Client: The target is a tautomerase family protein from Mycobacterium: MDGRGPGAPRFRVDLTVFDGALSRDRKEQLAADVHTAICAAAGIEPQGPMAFHVWTFIHEIPEGNWAGGGNVIYYQQVKGLVAED

The starting minibinder is: SRRRIDLAFIAKKPRLLLFPFDADGDYEVVENNLSALKDVPFFTMRITVDDDDGEEIDVDVDKLRRELEKEGFSPVEVEVR

In silico complex, binder last:
Amino acid sequence: MDGRGPGAPRFRVDLTVFDGALSRDRKEQLAADVHTAICAAAGIEPQGPMAFHVWTFIHEIPEGNWAGGGNVIYYQQVKGLVAED
Amino acid sequence: SRRRIDLAFIAKKPRLLLFPFDADGDYEVVENNLSALKDVPFFTMRITVDDDDGEEIDVDVDKLRRELEKEGFSPVEVEVR
Repeated sequence: MDGRGPGAPRFRVDLTVFDGALSRDRKEQLAADVHTAICAAAGIEPQGPMAFHVWTFIHEIPEGNWAGGGNVIYYQQVKGLVAED
Repeated sequence: SRRRIDLAFIAKKPRLLLFPFDADGDYEVVENNLSALKDVPFFTMRITVDDDDGEEIDVDVDKLRRELEKEGFSPVEVEVR
């Protein structure tokens, strides 16, 4: 079937944030919430053996390591986008 | 068929999420209502679904959208990147 050992996931979630945007507790909450949503949509019991088909990665990008359009984007530049309230 | 949707973030309102699905490869943006992502101004999310193996798991795009909305994601339109 899928050979030896664990296969690739059927559902892979890659979330990317700036380093420092999420505390450890918020990362745990996020991973659990995403997992629950994917499992519900796929008909998978979230704590069952089929749940291993769902993998969630949270990528924390150090300052200076995220660029768009050829320009490095810094966390301080984007924090103002949500600070209005 | 494998589909991948990327979306760069955004904005404080709406907040920006990528959420890939459907059979024709288009993507949708899910507005972020998850409390864990509250006040995160810039993030991306990519969901990769591998559905071409005849596995017992089937993907229902509309159900996936609805379940994600219950968990705090909200779909919005975004530009294809």

Consultant: All structures and binding changes here are computed, not measured.

Client: Binder V40 touches target A21, P41 meets target Y75, V78, K79 and V82, and I47 meets target V13 and I38. Does V40T/P41S/I47E weaken binding, as my colleague thinks?

Consultant: Yes, predicted binding is weaker, and no reliable pose emerges. Three nonpolar contacts turn polar, and burying a glutamate may be especially costly.

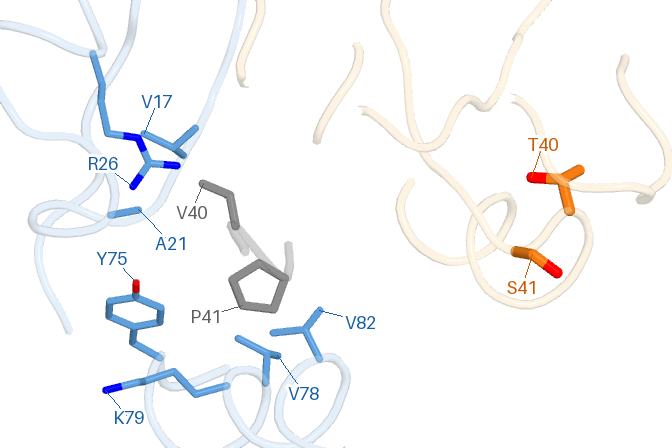
P41S/V40T is overlaid on the earlier pose near target A21, Y75 and V78, with old side chains gray, new ones orange and target residues blue. These views use one predicted model apiece and draw its polar contacts as dashes; the text follows the consensus of the predictions, so the two can differ.

Client: Would K12F/D50Q/E71R be a gain or a loss? Binder K12 forms a salt bridge with target D85, D50 pairs with target R10's backbone, and E71 has no steady contact.

Consultant: Neither, by prediction, so the starting sequence remains the working design. The salt bridge may be dispensable, though the variant's pose is uncertain.

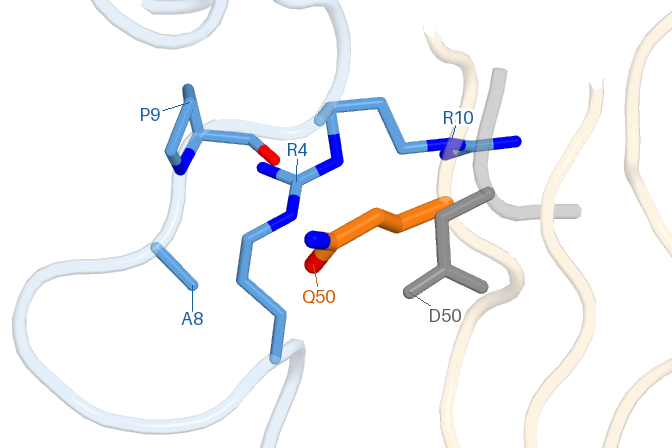
D50Q is shown with target R4, P9 and R10.

Client: Rate K12Y/M45R/I57L as positive, negative or null for affinity. Besides K12's bridge to target D85, binder M45 touches target V13 and L15, and I57 touches target R10, I44, M50 and H53.

Consultant: Most likely negative, in the model. The new contacts are unresolved, but arginine probably suits methionine's greasy site poorly.

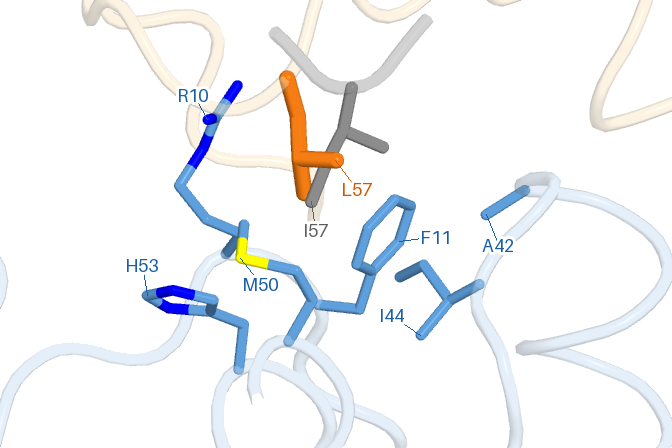
I57L is shown with target R10, I44, M50 and H53.

Client: Binder R46 pairs with target D14's backbone, D51 grazes target R10, and E71 has no partner. Is my colleague right that R46K/D51E/E71D binds more poorly?

Consultant: No, predicted binding is comparable, and the working design stays. K46 keeps the backbone bond, and binder D53 gains a salt bridge to target R10. Conserving every charge may explain the tolerance.

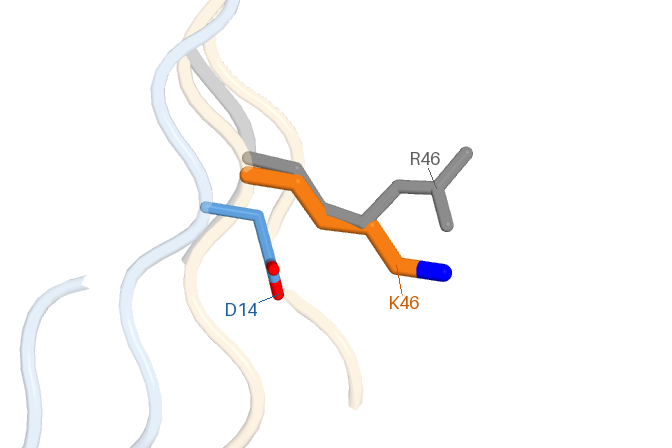
R46K is shown with target D14.

Client: Is L37V/M45S/D50N/E71F a gain or a loss? Binder L37 rests on target L30, M45 on target V13 and L15, and D50 bonds to target R10, while E71 is free.

Consultant: A predicted loss, with no dependable pose. Shrinking binder residues 37 and 45 plausibly leaves hydrophobic surface uncovered.

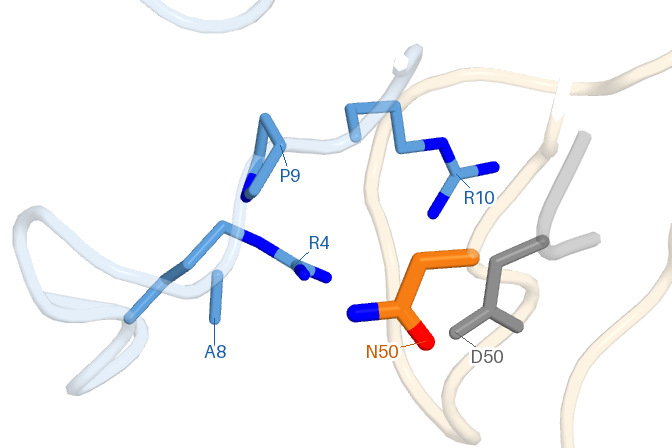
D50N is shown with target R4, P9 and R10.

Client: How would you rate K38A/V61E/E67R/E77D? Binder K38 makes a backbone hydrogen bond to target R26, E67 touches target A41, and the others lack steady contacts.

Consultant: Null, the model suggests, so nothing carries forward. A38 only brushes the target and R67 lets go, but fresh contacts, including binder L18 on target A41, may compensate.

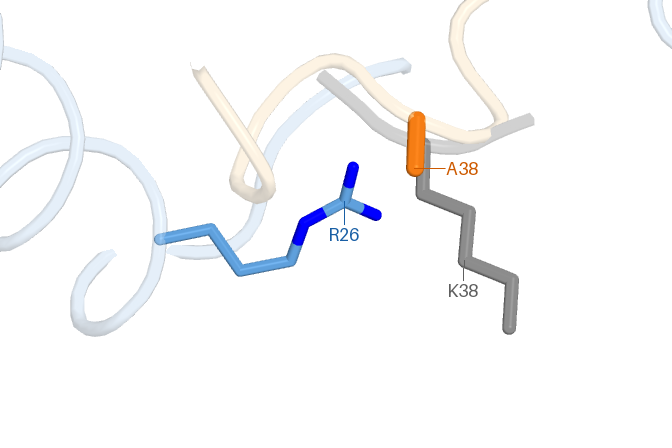
K38A is shown with target R26.

Client: Binder R2 and N32 have no steady contacts, while M45 lies against target V13 and L15. My colleague expects weaker binding from R2K/N32K/M45F. Do you?

Consultant: No, it is predicted to bind more strongly and becomes the working design. K32 reaches target D33 and A37, F45 adds target V34, and binder L18 settles on target I38 and A41. Broader coverage of that target helix probably helps, though no single substitution can be credited.

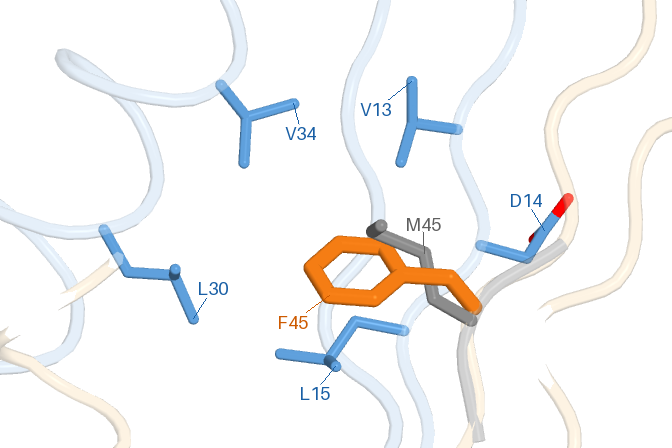
M45F is shown with target V13, L15 and V34.

Client: Would L37R/D39Y/V49S/D52N help or hurt? Binder L37 now touches target L15, L22 and L30, and V49 touches target F11. D39 and D52 skim target V82 and R4, respectively.

Consultant: It hurts predicted binding badly, leaving no trustworthy pose. Putting a charge and a small polar group against hydrophobic surfaces is the likely cause.

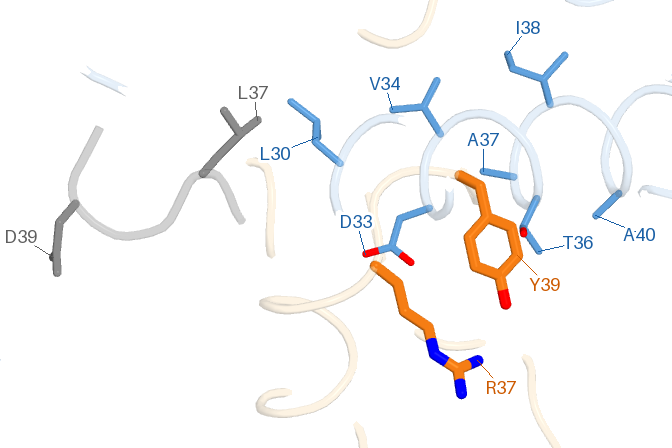
L37R/D39Y is overlaid on the earlier pose, with target L30, D33 and V34.

Client: Rate L34K/A36E/R46L. Binder L34 touches target L30, A36 nestles against target R26, Q29 and L30, and R46 pairs with target D14.

Consultant: Strongly negative, by prediction. The pose is unresolved, but two new charges may disrupt the loop's close fit around target L30.

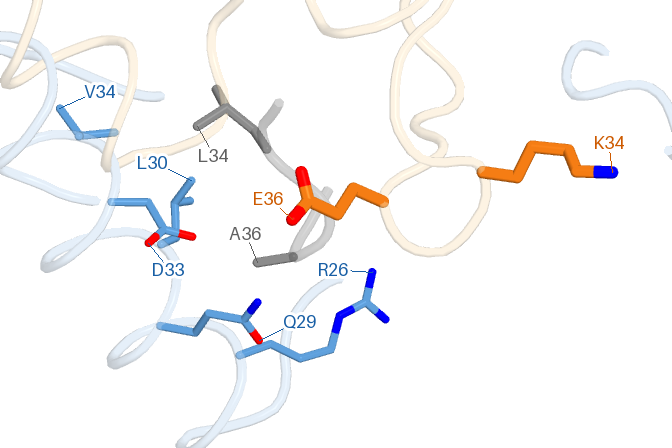
A36E/L34K is overlaid on the earlier pose near target R26, L30 and D33.

Client: Binder A11 has no steady partner, F45 touches target V13, L15 and V34, and R46 pairs with target D14. Does A11S/F45M/R46K bind more poorly, as my colleague suspects?

Consultant: No, predicted binding is far stronger, and this becomes the working design. M45 gives up target V34, K46 keeps its backbone bond, and binder P20, V30 and L34 gain target A41, A37 and D33, respectively. These shifts do not clearly explain so large a gain, especially as R46K was part of a neutral variant earlier.

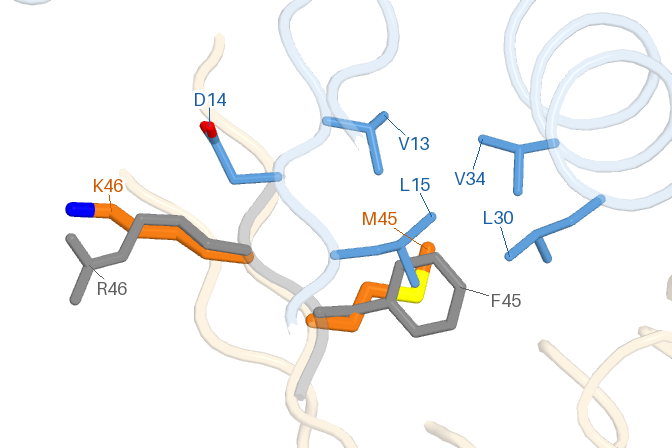
F45M/R46K is shown with target V13, D14, L15 and V34.

Client: Gain or loss for L37I/D39E/K46R/R81Y? Binder L37 touches target L30, D39 touches target V82, K46 pairs with target D14, and R81 grazes target R4.

Consultant: A large predicted loss, without a reliable pose. Three substitutions are conservative, so exact shape may matter, perhaps isoleucine's branching near the backbone, but the cause is unclear.

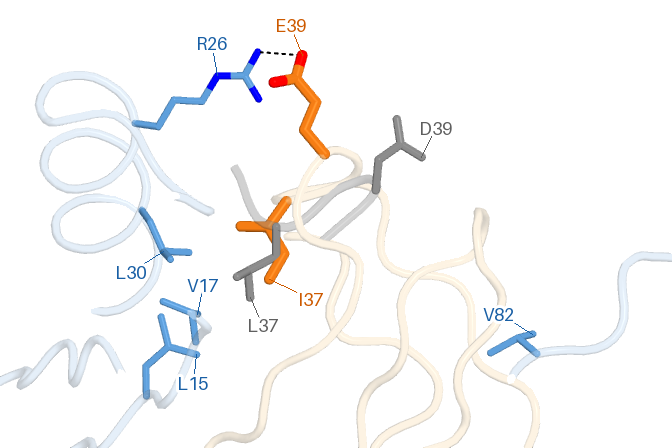
L37I/D39E is shown with target L15, L30 and V82.

Client: Is I5L/F42G/E56D positive, negative or null? Binder I5 touches target F11, I38 and A41, F42 sits among target F18, W66, I73 and V78, and E56 is free.

Consultant: Very negative, in the model. L5 and G42 keep only glancing contacts. Glycine strips the ring from an aromatic patch and probably loosens the loop.

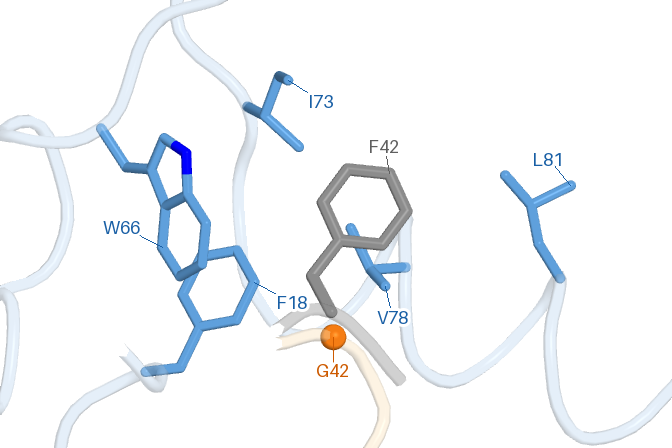
F42G is shown with target F18, W66, I73 and V78.

Client: My colleague thinks A36E/F43W/M45A/R81E weakens binding. Binder A36 meets target R26, Q29 and L30, and M45 meets target V13 and L15. F43 skims target T16, V17 and W66, and R81 skims target R4. Your opinion?

Consultant: Your colleague is right: predicted binding is far weaker. E36 lies near target D33, A45 hardly reaches the target strand, and binder I5 loses its packing. Charge repulsion and lost hydrophobic contact probably outweigh a new salt bridge from binder D39 to target R26.

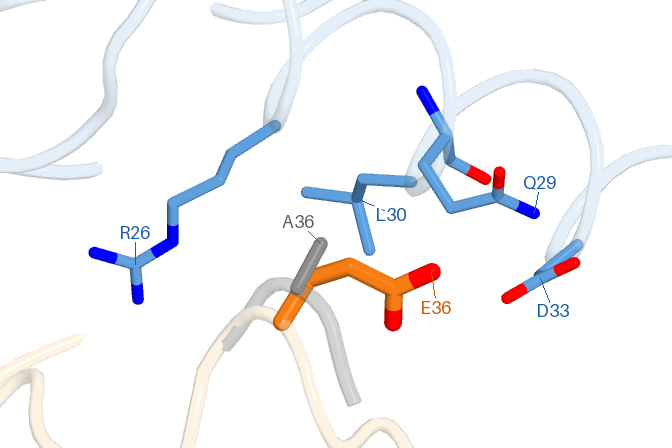
A36E is shown with target R26, Q29, L30 and D33.

Client: Would I5L/L17K/P20A/D50E be a gain or a loss? Binder I5 touches target F11, I38 and A41, L17 is free, P20 touches target A41, and D50 pairs with target R10.

Consultant: A predicted gain, making this the working design. E50 keeps the backbone bond and reaches target R4, while L5 retains only target F11 and A20 just brushes target A41. The longer acid may suit those target arginines, though its effect is not isolated. I5L is tolerated here, which points toward F42G in the earlier loss.

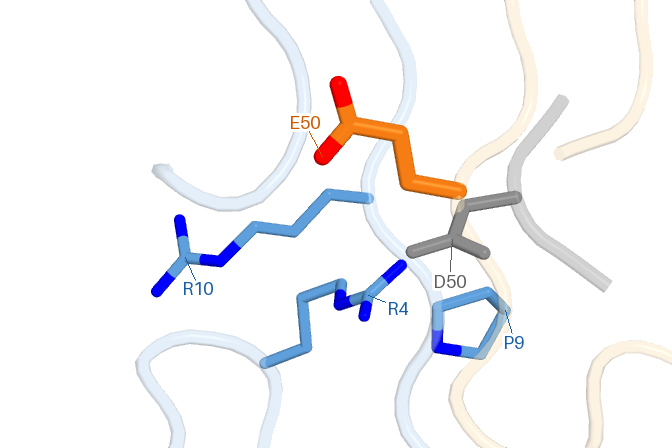
D50E is shown with target R4, P9 and R10.

Client: Rate D26S/K32Q/E77D. Of these binder residues, only K32 has steady contacts, lying against target A37 and forming a salt bridge with target D33.

Consultant: Negative, by prediction. Q32 touches both residues but cannot form the salt bridge, so the positive charge probably matters.

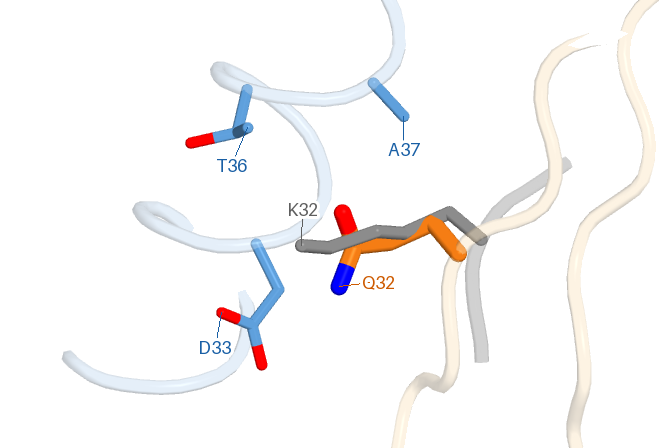
K32Q is shown with target D33, T36 and A37.

Client: Binder L16 grazes target A37, F42 meets target F18, W66 and I73, and T44 touches target W66 while pairing with target T16. Is L16P/F42Q/T44S weaker, as my colleague believes?

Consultant: Yes, much weaker in the model. Q42 keeps the same neighbors, but an amide is presumably a poor stand-in for the ring. S44 loses target W66, and binder L18 loses target I38 and A41, perhaps because proline distorts its strand.

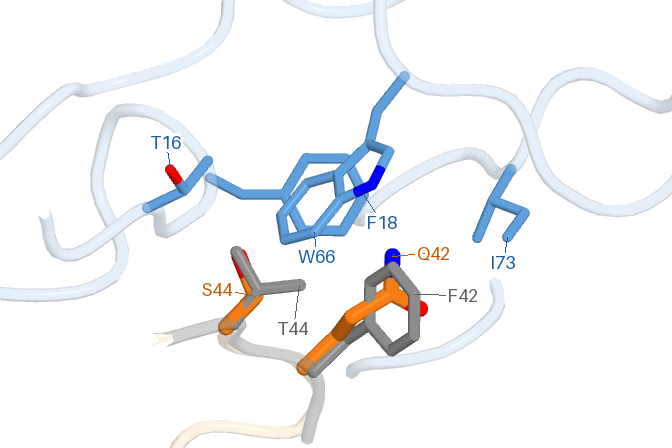
F42Q/T44S is shown with target T16, F18, W66 and I73.

Client: Does P41I/T44L/E50K/D51Q gain or lose? Binder P41 touches target Y75, V78 and V82, T44 meets target T16 and W66, E50 meets target R4 and R10, and D51 touches target P9.

Consultant: It loses predicted affinity, although I41 adds target K79 and K50 forms a salt bridge with target D2. Binder F42 and L44 lose target W66, and binder M45 loses target V13. That central packing may be worth more than the additions.

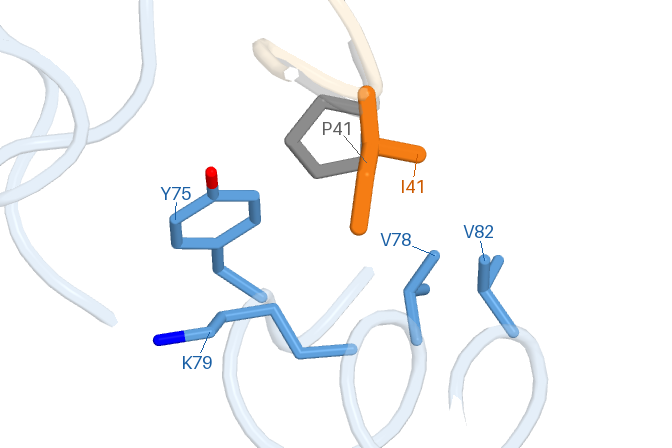
P41I is shown with target Y75, V78, K79 and V82.

Client: How does L37F/I47P/E50P rate? Binder L37 touches target L30, I47 touches target I38, and E50 meets target R4 and pairs with target R10.

Consultant: Strongly negative in the prediction, with no credible pose. Proline lacks a backbone NH, so two of them probably disrupt the pairing strand, and phenylalanine may crowd the loop.

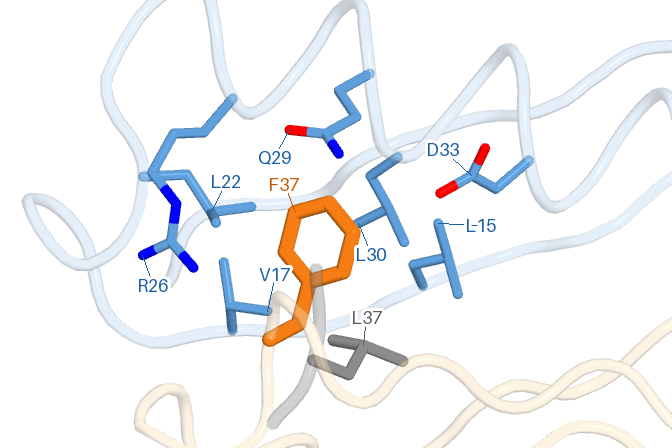
L37F is shown with target L15, L22 and L30.

Client: Which design is best overall?

Consultant: The working design, carrying R2K/I5L/A11S/L17K/P20A/N32K/R46K/D50E. It has a confidently modelled interface and is predicted to bind far better than the start: SKRRLDLAFISKKPRLKLFAFDADGDYEVVEKNLSALKDVPFFTMKITVEDDDGEEIDVDVDKLRRELEKEGFSPVEVEVR

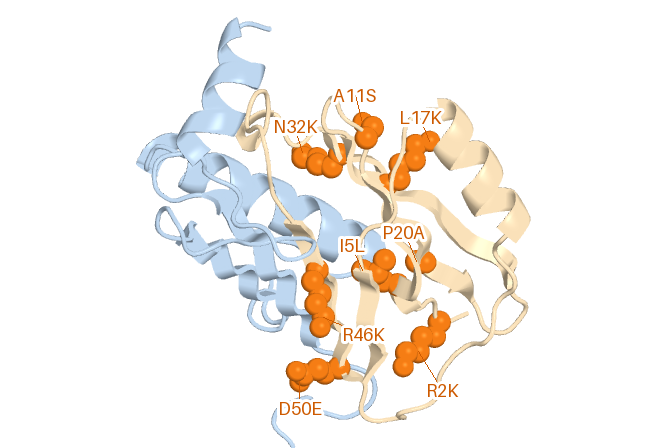
The final complex shows the target in pale blue and the binder in pale orange, with side chains that differ from the start as orange spheres.

Client: What does this target want from a binder?

Consultant: The predictions favor a strand whose positions 44, 46, 48 and 50 pair with the backbones of target T16, D14, R12 and R10. Between them, hydrophobic binder M45, I47 and V49 cover target V13, L15, I38 and F11, with phenylalanine also tolerated at 45.

In the binder's loop, they favor a small A36 and leucines at 34 and 37 around target L30, P41 against target Y75, V78 and V82, and an aromatic F42 against target F18, W66 and I73. Nonpolar binder L18 and V30 cover the helix around target A37 and A41. Charges fit best beside opposite ones, with binder K32 at target D33 and binder E50 near target R4.

The predictions disfavor charged or much smaller residues at the hydrophobic positions, an acid at binder 36, and prolines in the pairing strand. Since the substitutions come in groups, each single-position preference remains an inference.